Scientist: The target is a bacterial antibiotic biosynthesis monooxygenase: MTVKIVIERTVKTDQQDELLLLLKQLRAHAIHQQGYIAGETLTSVDKPGTHLVISTWYSLKDWRAWENNPERRQISAKIEPLLATPSKVGVFVEPWAALPEGI

The starting binder is: QDEEEAALYAVVNAIKNKWSPEKREEAMQRFYDVYRRELGGSGYYSFEELQRLFDKLTPEEAAELEEAMKQGESFEEKLRLLLEFLEEKQ

A model of the two together, with the target as the first chain:
Amino acid sequence: MTVKIVIERTVKTDQQDELLLLLKQLRAHAIHQQGYIAGETLTSVDKPGTHLVISTWYSLKDWRAWENNPERRQISAKIEPLLATPSKVGVFVEPWAALPEGI
Amino acid sequence: QDEEEAALYAVVNAIKNKWSPEKREEAMQRFYDVYRRELGGSGYYSFEELQRLFDKLTPEEAAELEEAMKQGESFEEKLRLLLEFLEEKQ
Repeated sequence: MTVKIVIERTVKTDQQDELLLLLKQLRAHAIHQQGYIAGETLTSVDKPGTHLVISTWYSLKDWRAWENNPERRQISAKIEPLLATPSKVGVFVEPWAALPEGI
Repeated sequence: QDEEEAALYAVVNAIKNKWSPEKREEAMQRFYDVYRRELGGSGYYSFEELQRLFDKLTPEEAAELEEAMKQGESFEEKLRLLLEFLEEKQ
């Protein structure tokens, strides 16, 4: 079952360019991982410095393998000091996976 | 979204990194779906023909293909480079 991973990050003042460079490095590795389907990076219009990364994976298992990948951990360790608050990670699936009869 | 680009890398990485036969087949199906969409359903290669072309690649050759694809800046350029590489290895 496919999963969507939503990661919200808020960068410290004057650290946005470094964050965006590291996010590109994360994507450059993630796109090669088994089970990676798609990804996008968004900047908040309403909250300056807040970024959203949405990725789609073939399965939760595939996401967990990437989540625990040493390369991901190394890049994430460089990202965390740039953030004003800890990253927020959400794991989502389609709500319609078991639709009631007659919808 | 980079879904089409991801499909190109999936079939190449399945060979390079020696994914299971099941995962290679999934990657091949994803690639074929993208190949057909881009060519409007009129591509010259069948699924089986493309599978055979990929099956000729060693993991080392798949790594070379991956590097060659990086020269393309768009999905369309990467697909063209991929197909040219496969045709050269026939």

Colleague: All structures and binding effects here are computed predictions, not measurements.

Scientist: The first variant is D to L at binder position 2. What happens?

Colleague: D2 forms a salt bridge with target R27 and hydrogen bonds with Y36 and the G39 backbone. Leucine is predicted to be strongly deleterious. No reliable pose emerges, probably because a hydrocarbon side chain cannot make those polar links.

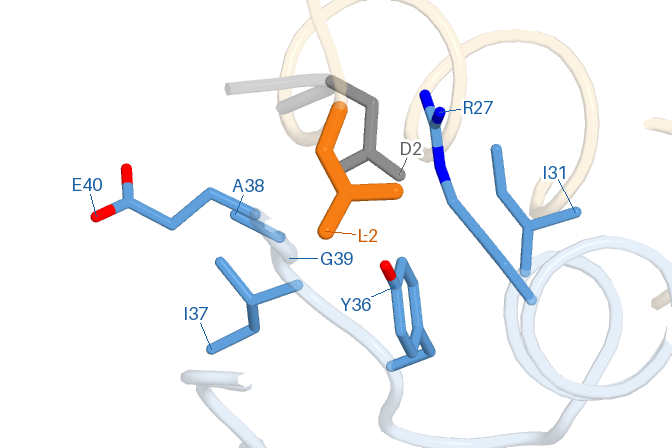
D to L at position 2, with the old side chain gray, the new one orange, and target residues including R27, Y36 and G39 blue. Only one of the repeated predictions is pictured each time, with dashes for its possible hydrogen bonds; a bond that most other predictions lack is treated as absent in the text.

Scientist: And E to L at position 3?

Colleague: E3, in the binder's first helix, rests against target A38. Predicted binding is much weaker, with no dependable placement. That modest contact does not explain so large an effect.

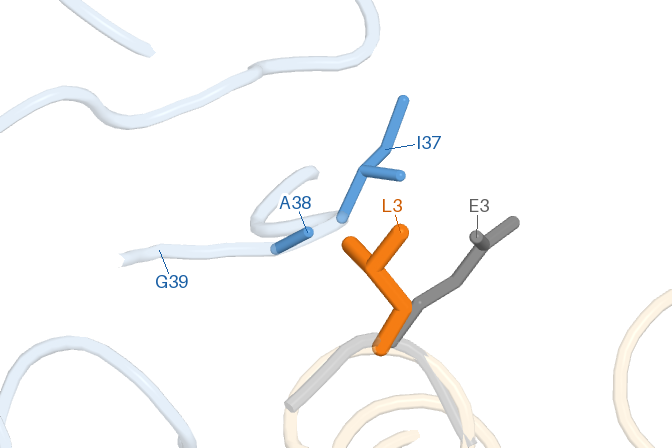
E to L at position 3, beside target I37, A38 and G39.

Scientist: What about K to E at position 70?

Colleague: K70, in the binder's fourth helix, has no stable target contact. This variant outperforms the start in silico and becomes the reference. The glutamate hydrogen bonds to target H32, so offering that histidine an acceptor may be what helps.

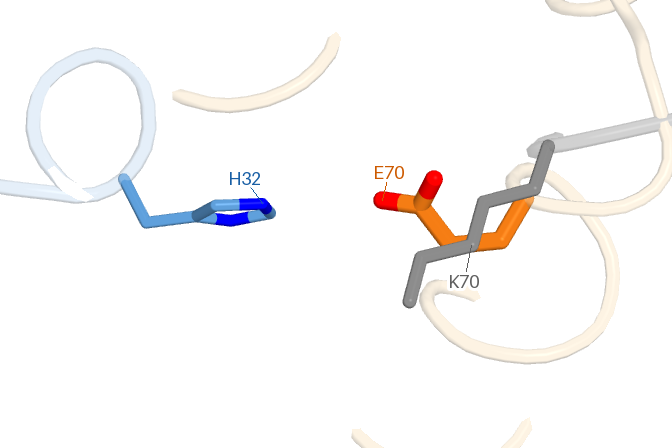
K to E at position 70, beside target H32.

Scientist: How does W to Y at position 19 fare?

Colleague: W19, in a binder loop, lies against target Q33 and Q34. The predicted effect is strongly negative, leaving the pose uncertain. Tyrosine's smaller ring may cover that target loop less well.

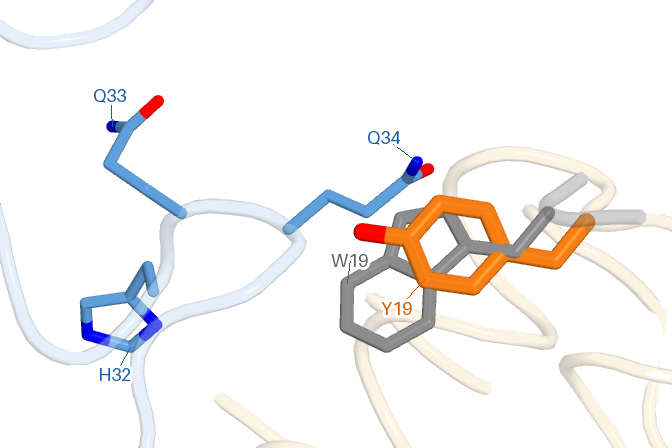
W to Y at position 19, near target Q33 and Q34.

Scientist: Suppose E to K at position 3 comes with A to I at position 6?

Colleague: Binder E3 touches target A38, and binder A6 sits against target I31 and Y36. The pair underperforms badly in silico, without a credible pose. Charge reversal or crowding could be responsible.

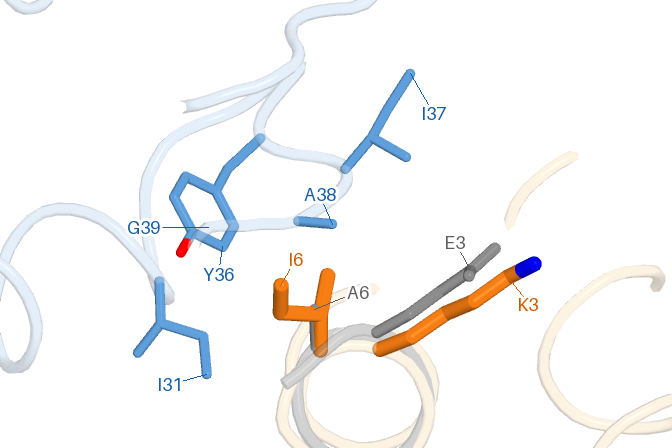
E to K at position 3 and A to I at position 6, near target I31, Y36 and A38.

Scientist: And A to I at position 6 with W to Q at position 19?

Colleague: The alanine meets target I31 and Y36, the tryptophan Q33 and Q34. These edits are expected to reduce affinity sharply, and no clear complex forms. Isoleucine may be too bulky and glutamine too slim, but their effects cannot be separated.

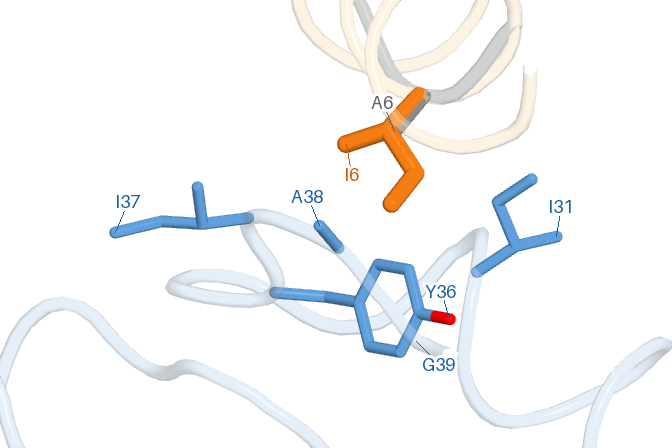
A to I at position 6, near target I31 and Y36.

Scientist: What does R to I at position 30 do?

Colleague: In this reference, R30 on the binder's second helix only grazes target Y36, I37 and Y58. Predicted binding is far weaker, with the placement unresolved. Arginine hydrogen bonds to the target Y36 backbone in the starting design, so its reach and donor groups may matter.

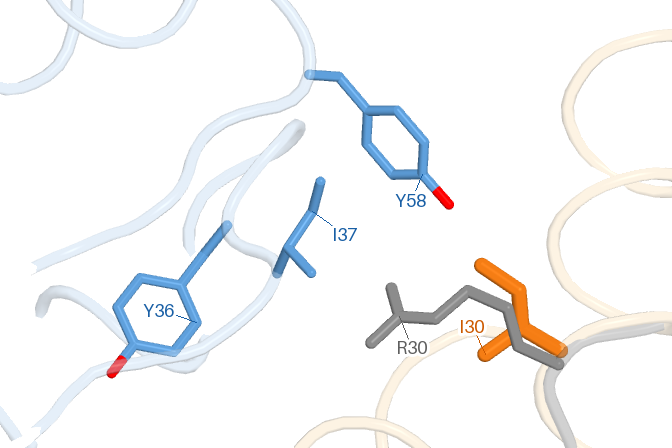
R to I at position 30, near target Y36, I37 and Y58.

Scientist: Take Q to N at position 1 with E to V at position 26.

Colleague: Binder Q1 touches target E40, while binder E26 contacts and hydrogen bonds to target Y58. The pair is predicted to be beneficial, and both edits enter the reference. Asparagine still touches E40, valine meets Y58 without the hydrogen bond, and binder R30 now rests on target I37. A nonpolar neighbour may suit the tyrosine ring, though neither edit can be credited alone.

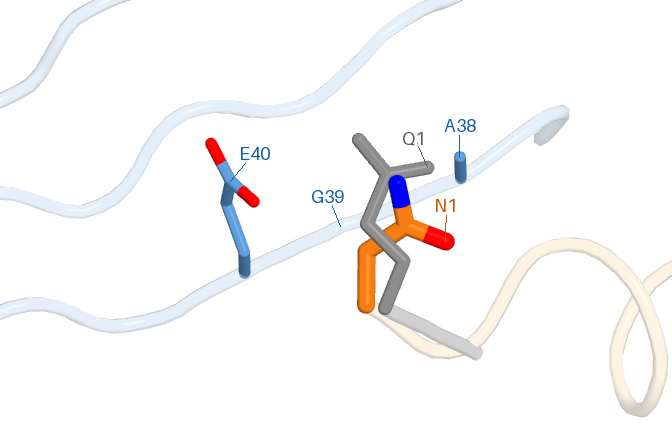
Q to N at position 1, near target A38, G39 and E40.

Scientist: What about N to T at position 1 with D to I at position 2?

Colleague: The asparagine touches target E40, and the aspartate bonds with R27, Y36 and G39. The predicted effect is heavily negative, with no trustworthy pose. Losing the aspartate could suffice, judging by the leucine variant.

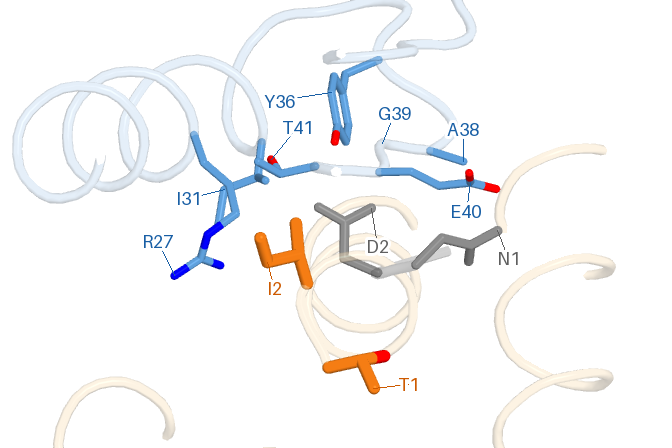
N to T at position 1 and D to I at position 2, near target R27, Y36, G39 and E40.

Scientist: And W to H at position 19?

Colleague: The tryptophan still covers target Q33 and Q34. Histidine greatly underperforms in silico and yields no settled pose. As with tyrosine, a single aromatic ring seems insufficient.

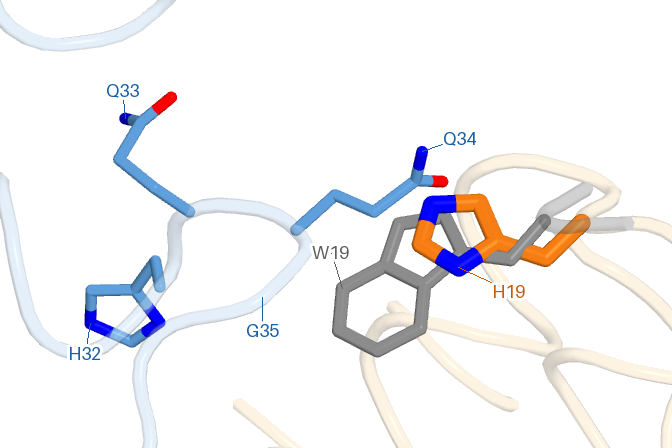
W to H at position 19, near target Q33 and Q34.

Scientist: How about N to R at position 13?

Colleague: N13, on the binder's first helix, touches and hydrogen bonds to target H32. Arginine is predicted to be highly deleterious. The binder has no convincing placement, perhaps because the longer side chain overshoots the histidine.

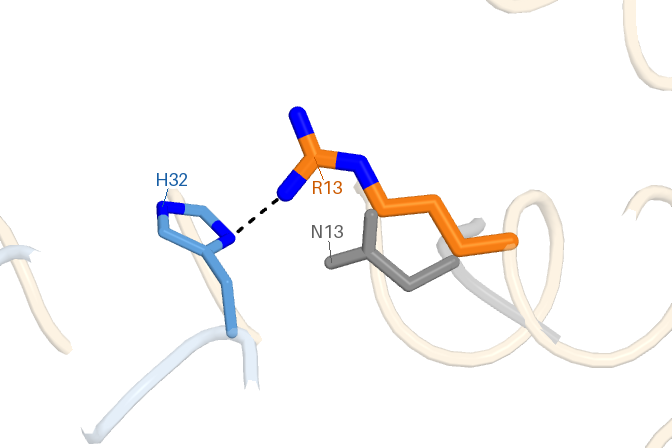
N to R at position 13, beside target H32.

Scientist: What follows from Y to A at position 9?

Colleague: Y9, on the same binder helix, lies across target I31 and H32. Predicted binding is much weaker. Alanine hardly reaches either, and binder E3 and E66 lose their contacts with target A38 and H32, respectively. The ring probably helps seat the wider interface.

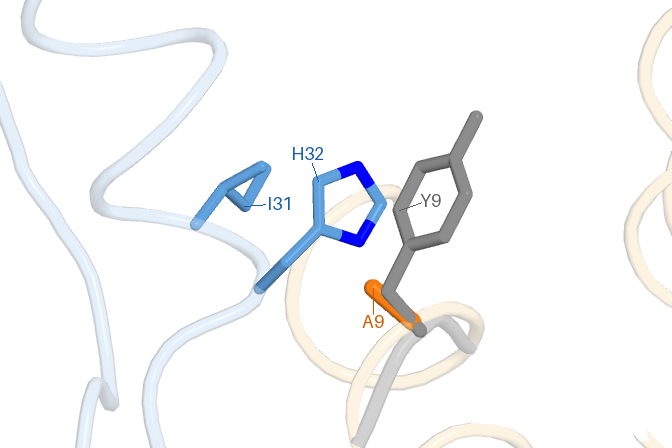
Y to A at position 9, beside target I31 and H32.

Scientist: Consider E to W at position 5 with W to D at position 19.

Colleague: Binder E5 forms a salt bridge with target R27 and touches I31, while binder W19 meets target Q33 and Q34. The combination is expected to reduce affinity greatly, and no reliable complex appears. Removing the large ring at 19 could explain that, so the part played by position 5 stays unclear.

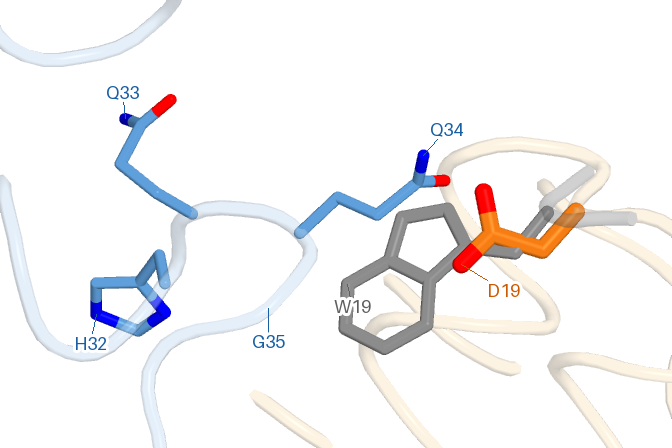
W to D at position 19, near target Q33 and Q34.

Scientist: And K to Y at position 23?

Colleague: K23, on the binder's second helix, touches target Q34 and Y58 and forms a salt bridge with D62. Predicted binding is much stronger, making this the reference. Tyrosine lies against all three and hydrogen bonds to D62, while binder E22 gains contact with target Y58. The ring likely adds packing while its hydroxyl preserves a polar link.

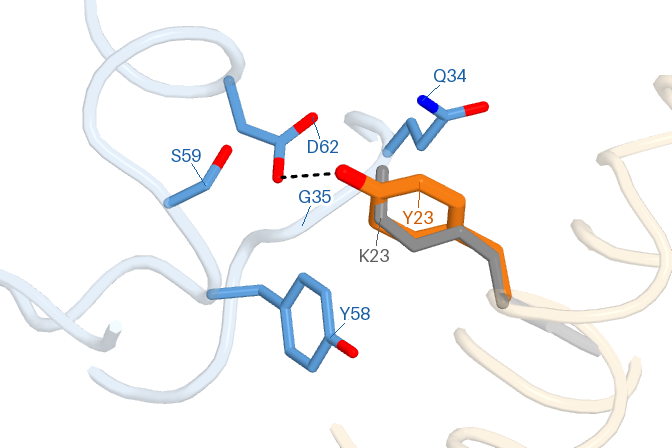
K to Y at position 23, near target Q34, Y58 and D62.

Scientist: What does E to N at position 3 give?

Colleague: The glutamate rests on target A38. The predicted effect is strongly negative. Asparagine keeps that contact and hydrogen bonds to the target G39 backbone, and binder Y23 reaches target G35. However, binder N1 loses target E40, and binder D2 loses target Y36. The new bond may pull the binder's tip out of position.

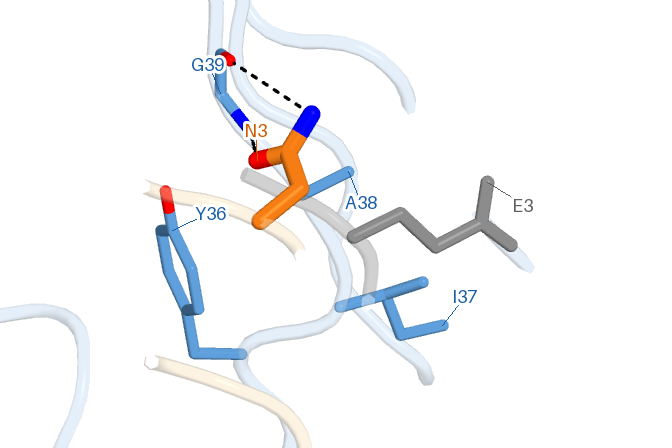
E to N at position 3, near target A38 and G39.

Scientist: How does D to E at position 2 compare?

Colleague: The aspartate links target R27, Y36 and G39. Glutamate underperforms by a wide margin in silico. It keeps the salt bridge and side-chain hydrogen bonds and touches target A38, but the backbone-to-backbone bond with G39 disappears, as does binder N1's contact with target E40. The extra methylene probably displaces the main chain.

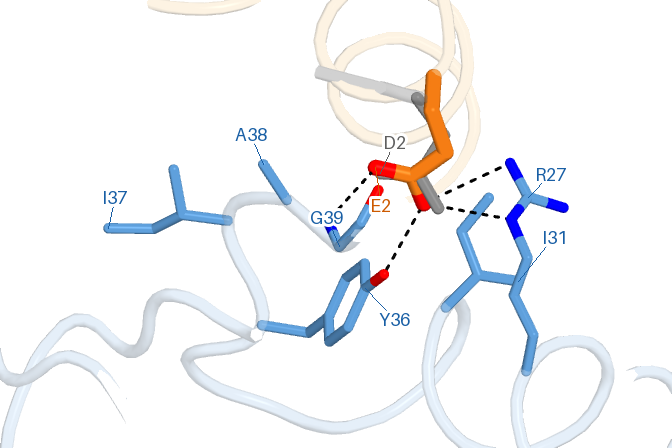
D to E at position 2, near target R27, Y36 and G39.

Scientist: And R to W at position 30?

Colleague: The arginine now hydrogen bonds to the backbone of target Y36 and I37 and leans on I37. Tryptophan is predicted to be severely deleterious, with no clear pose. Like isoleucine, it presumably cannot reproduce arginine's flexible reach to backbone carbonyls.

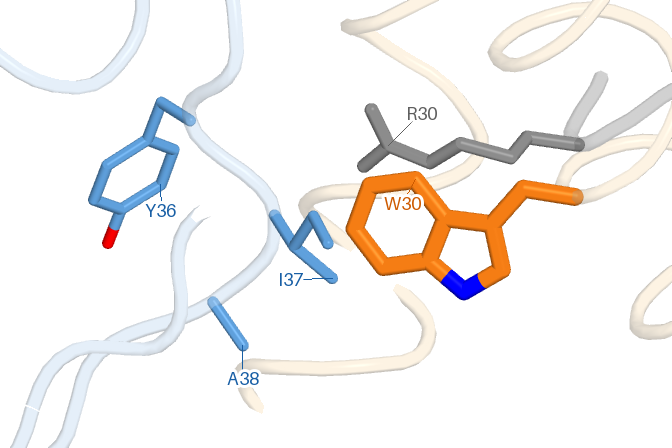
R to W at position 30, near target Y36, I37 and A38.

Scientist: What about W to H at position 19 with Y to E at position 23?

Colleague: The tryptophan contacts target Q33 and Q34, the tyrosine Q34, Y58 and D62. Predicted binding is far weaker, and the pose is undetermined. Histidine is already costly alone, and glutamate might also repel target D62.

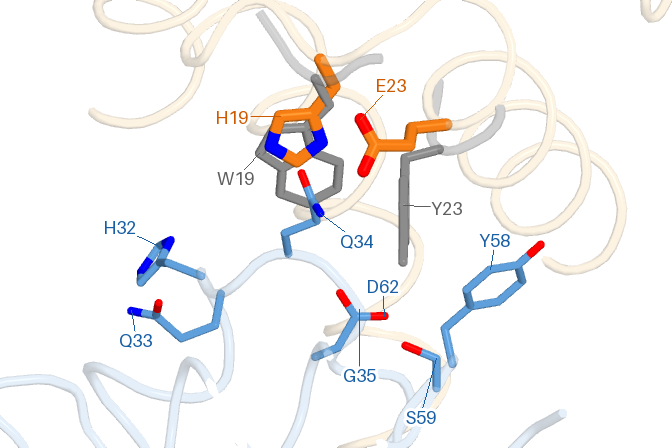
W to H at position 19 and Y to E at position 23, near target Q33, Q34, Y58 and D62.

Scientist: And V to I at position 26?

Colleague: The valine sits against target Y58. The edit is predicted to be neutral, so the reference keeps valine. Isoleucine holds that contact while binder E22 loses its own with Y58, suggesting the added bulk brings no net gain.

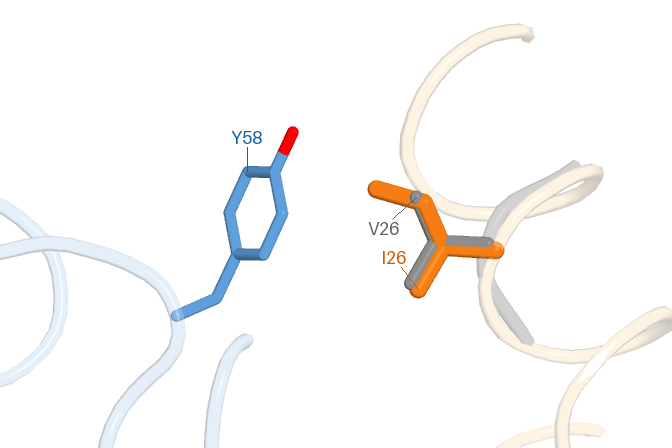
V to I at position 26, beside target Y58.

Scientist: Which design ranks highest overall?

Colleague: The one carrying Q to N at position 1, K to Y at position 23, E to V at position 26 and K to E at position 70. It far outperforms the start in silico, with a confidently modelled interface: NDEEEAALYAVVNAIKNKWSPEYREVAMQRFYDVYRRELGGSGYYSFEELQRLFDKLTPEEAAELEEAMEQGESFEEKLRLLLEFLEEKQ

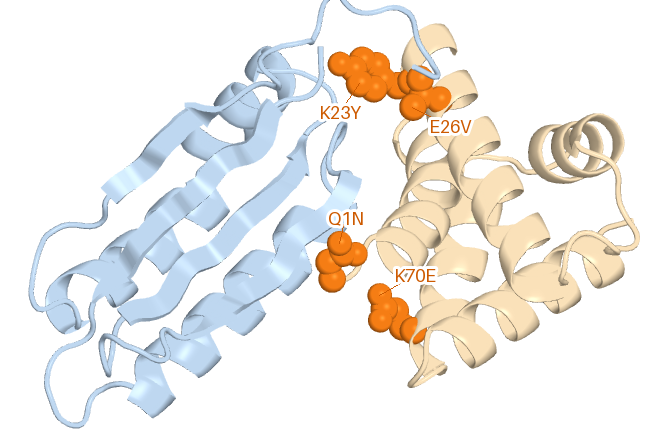
The final complex, with the target pale blue, the binder pale orange and side chains that differ from the start as orange spheres.

Scientist: What does this target want from a binder?

Colleague: The predictions favor a short acid, aspartate, at binder position 2 for target R27, Y36 and G39, with glutamate beside it at 3. They favor aromatic side chains at three positions: tyrosine at 9 for target I31 and H32, tryptophan at 19 for Q33 and Q34, and tyrosine at 23 for Q34, Y58 and D62. Arginine at 30 suits the target backbone at Y36 and I37, and valine or isoleucine at 26 suits Y58. Near target H32, they prefer asparagine at 13 and glutamate at 70, although the latter's hydrogen bond is not seen in the final model.

They disfavor lengthening the acid at 2, hydrophobic replacements at 2, 3 or 30, asparagine at 3, smaller side chains at 9 or 19, and arginine at 13. Keeping glutamate at 5 and a small alanine at 6 looks prudent, though that rests only on paired edits.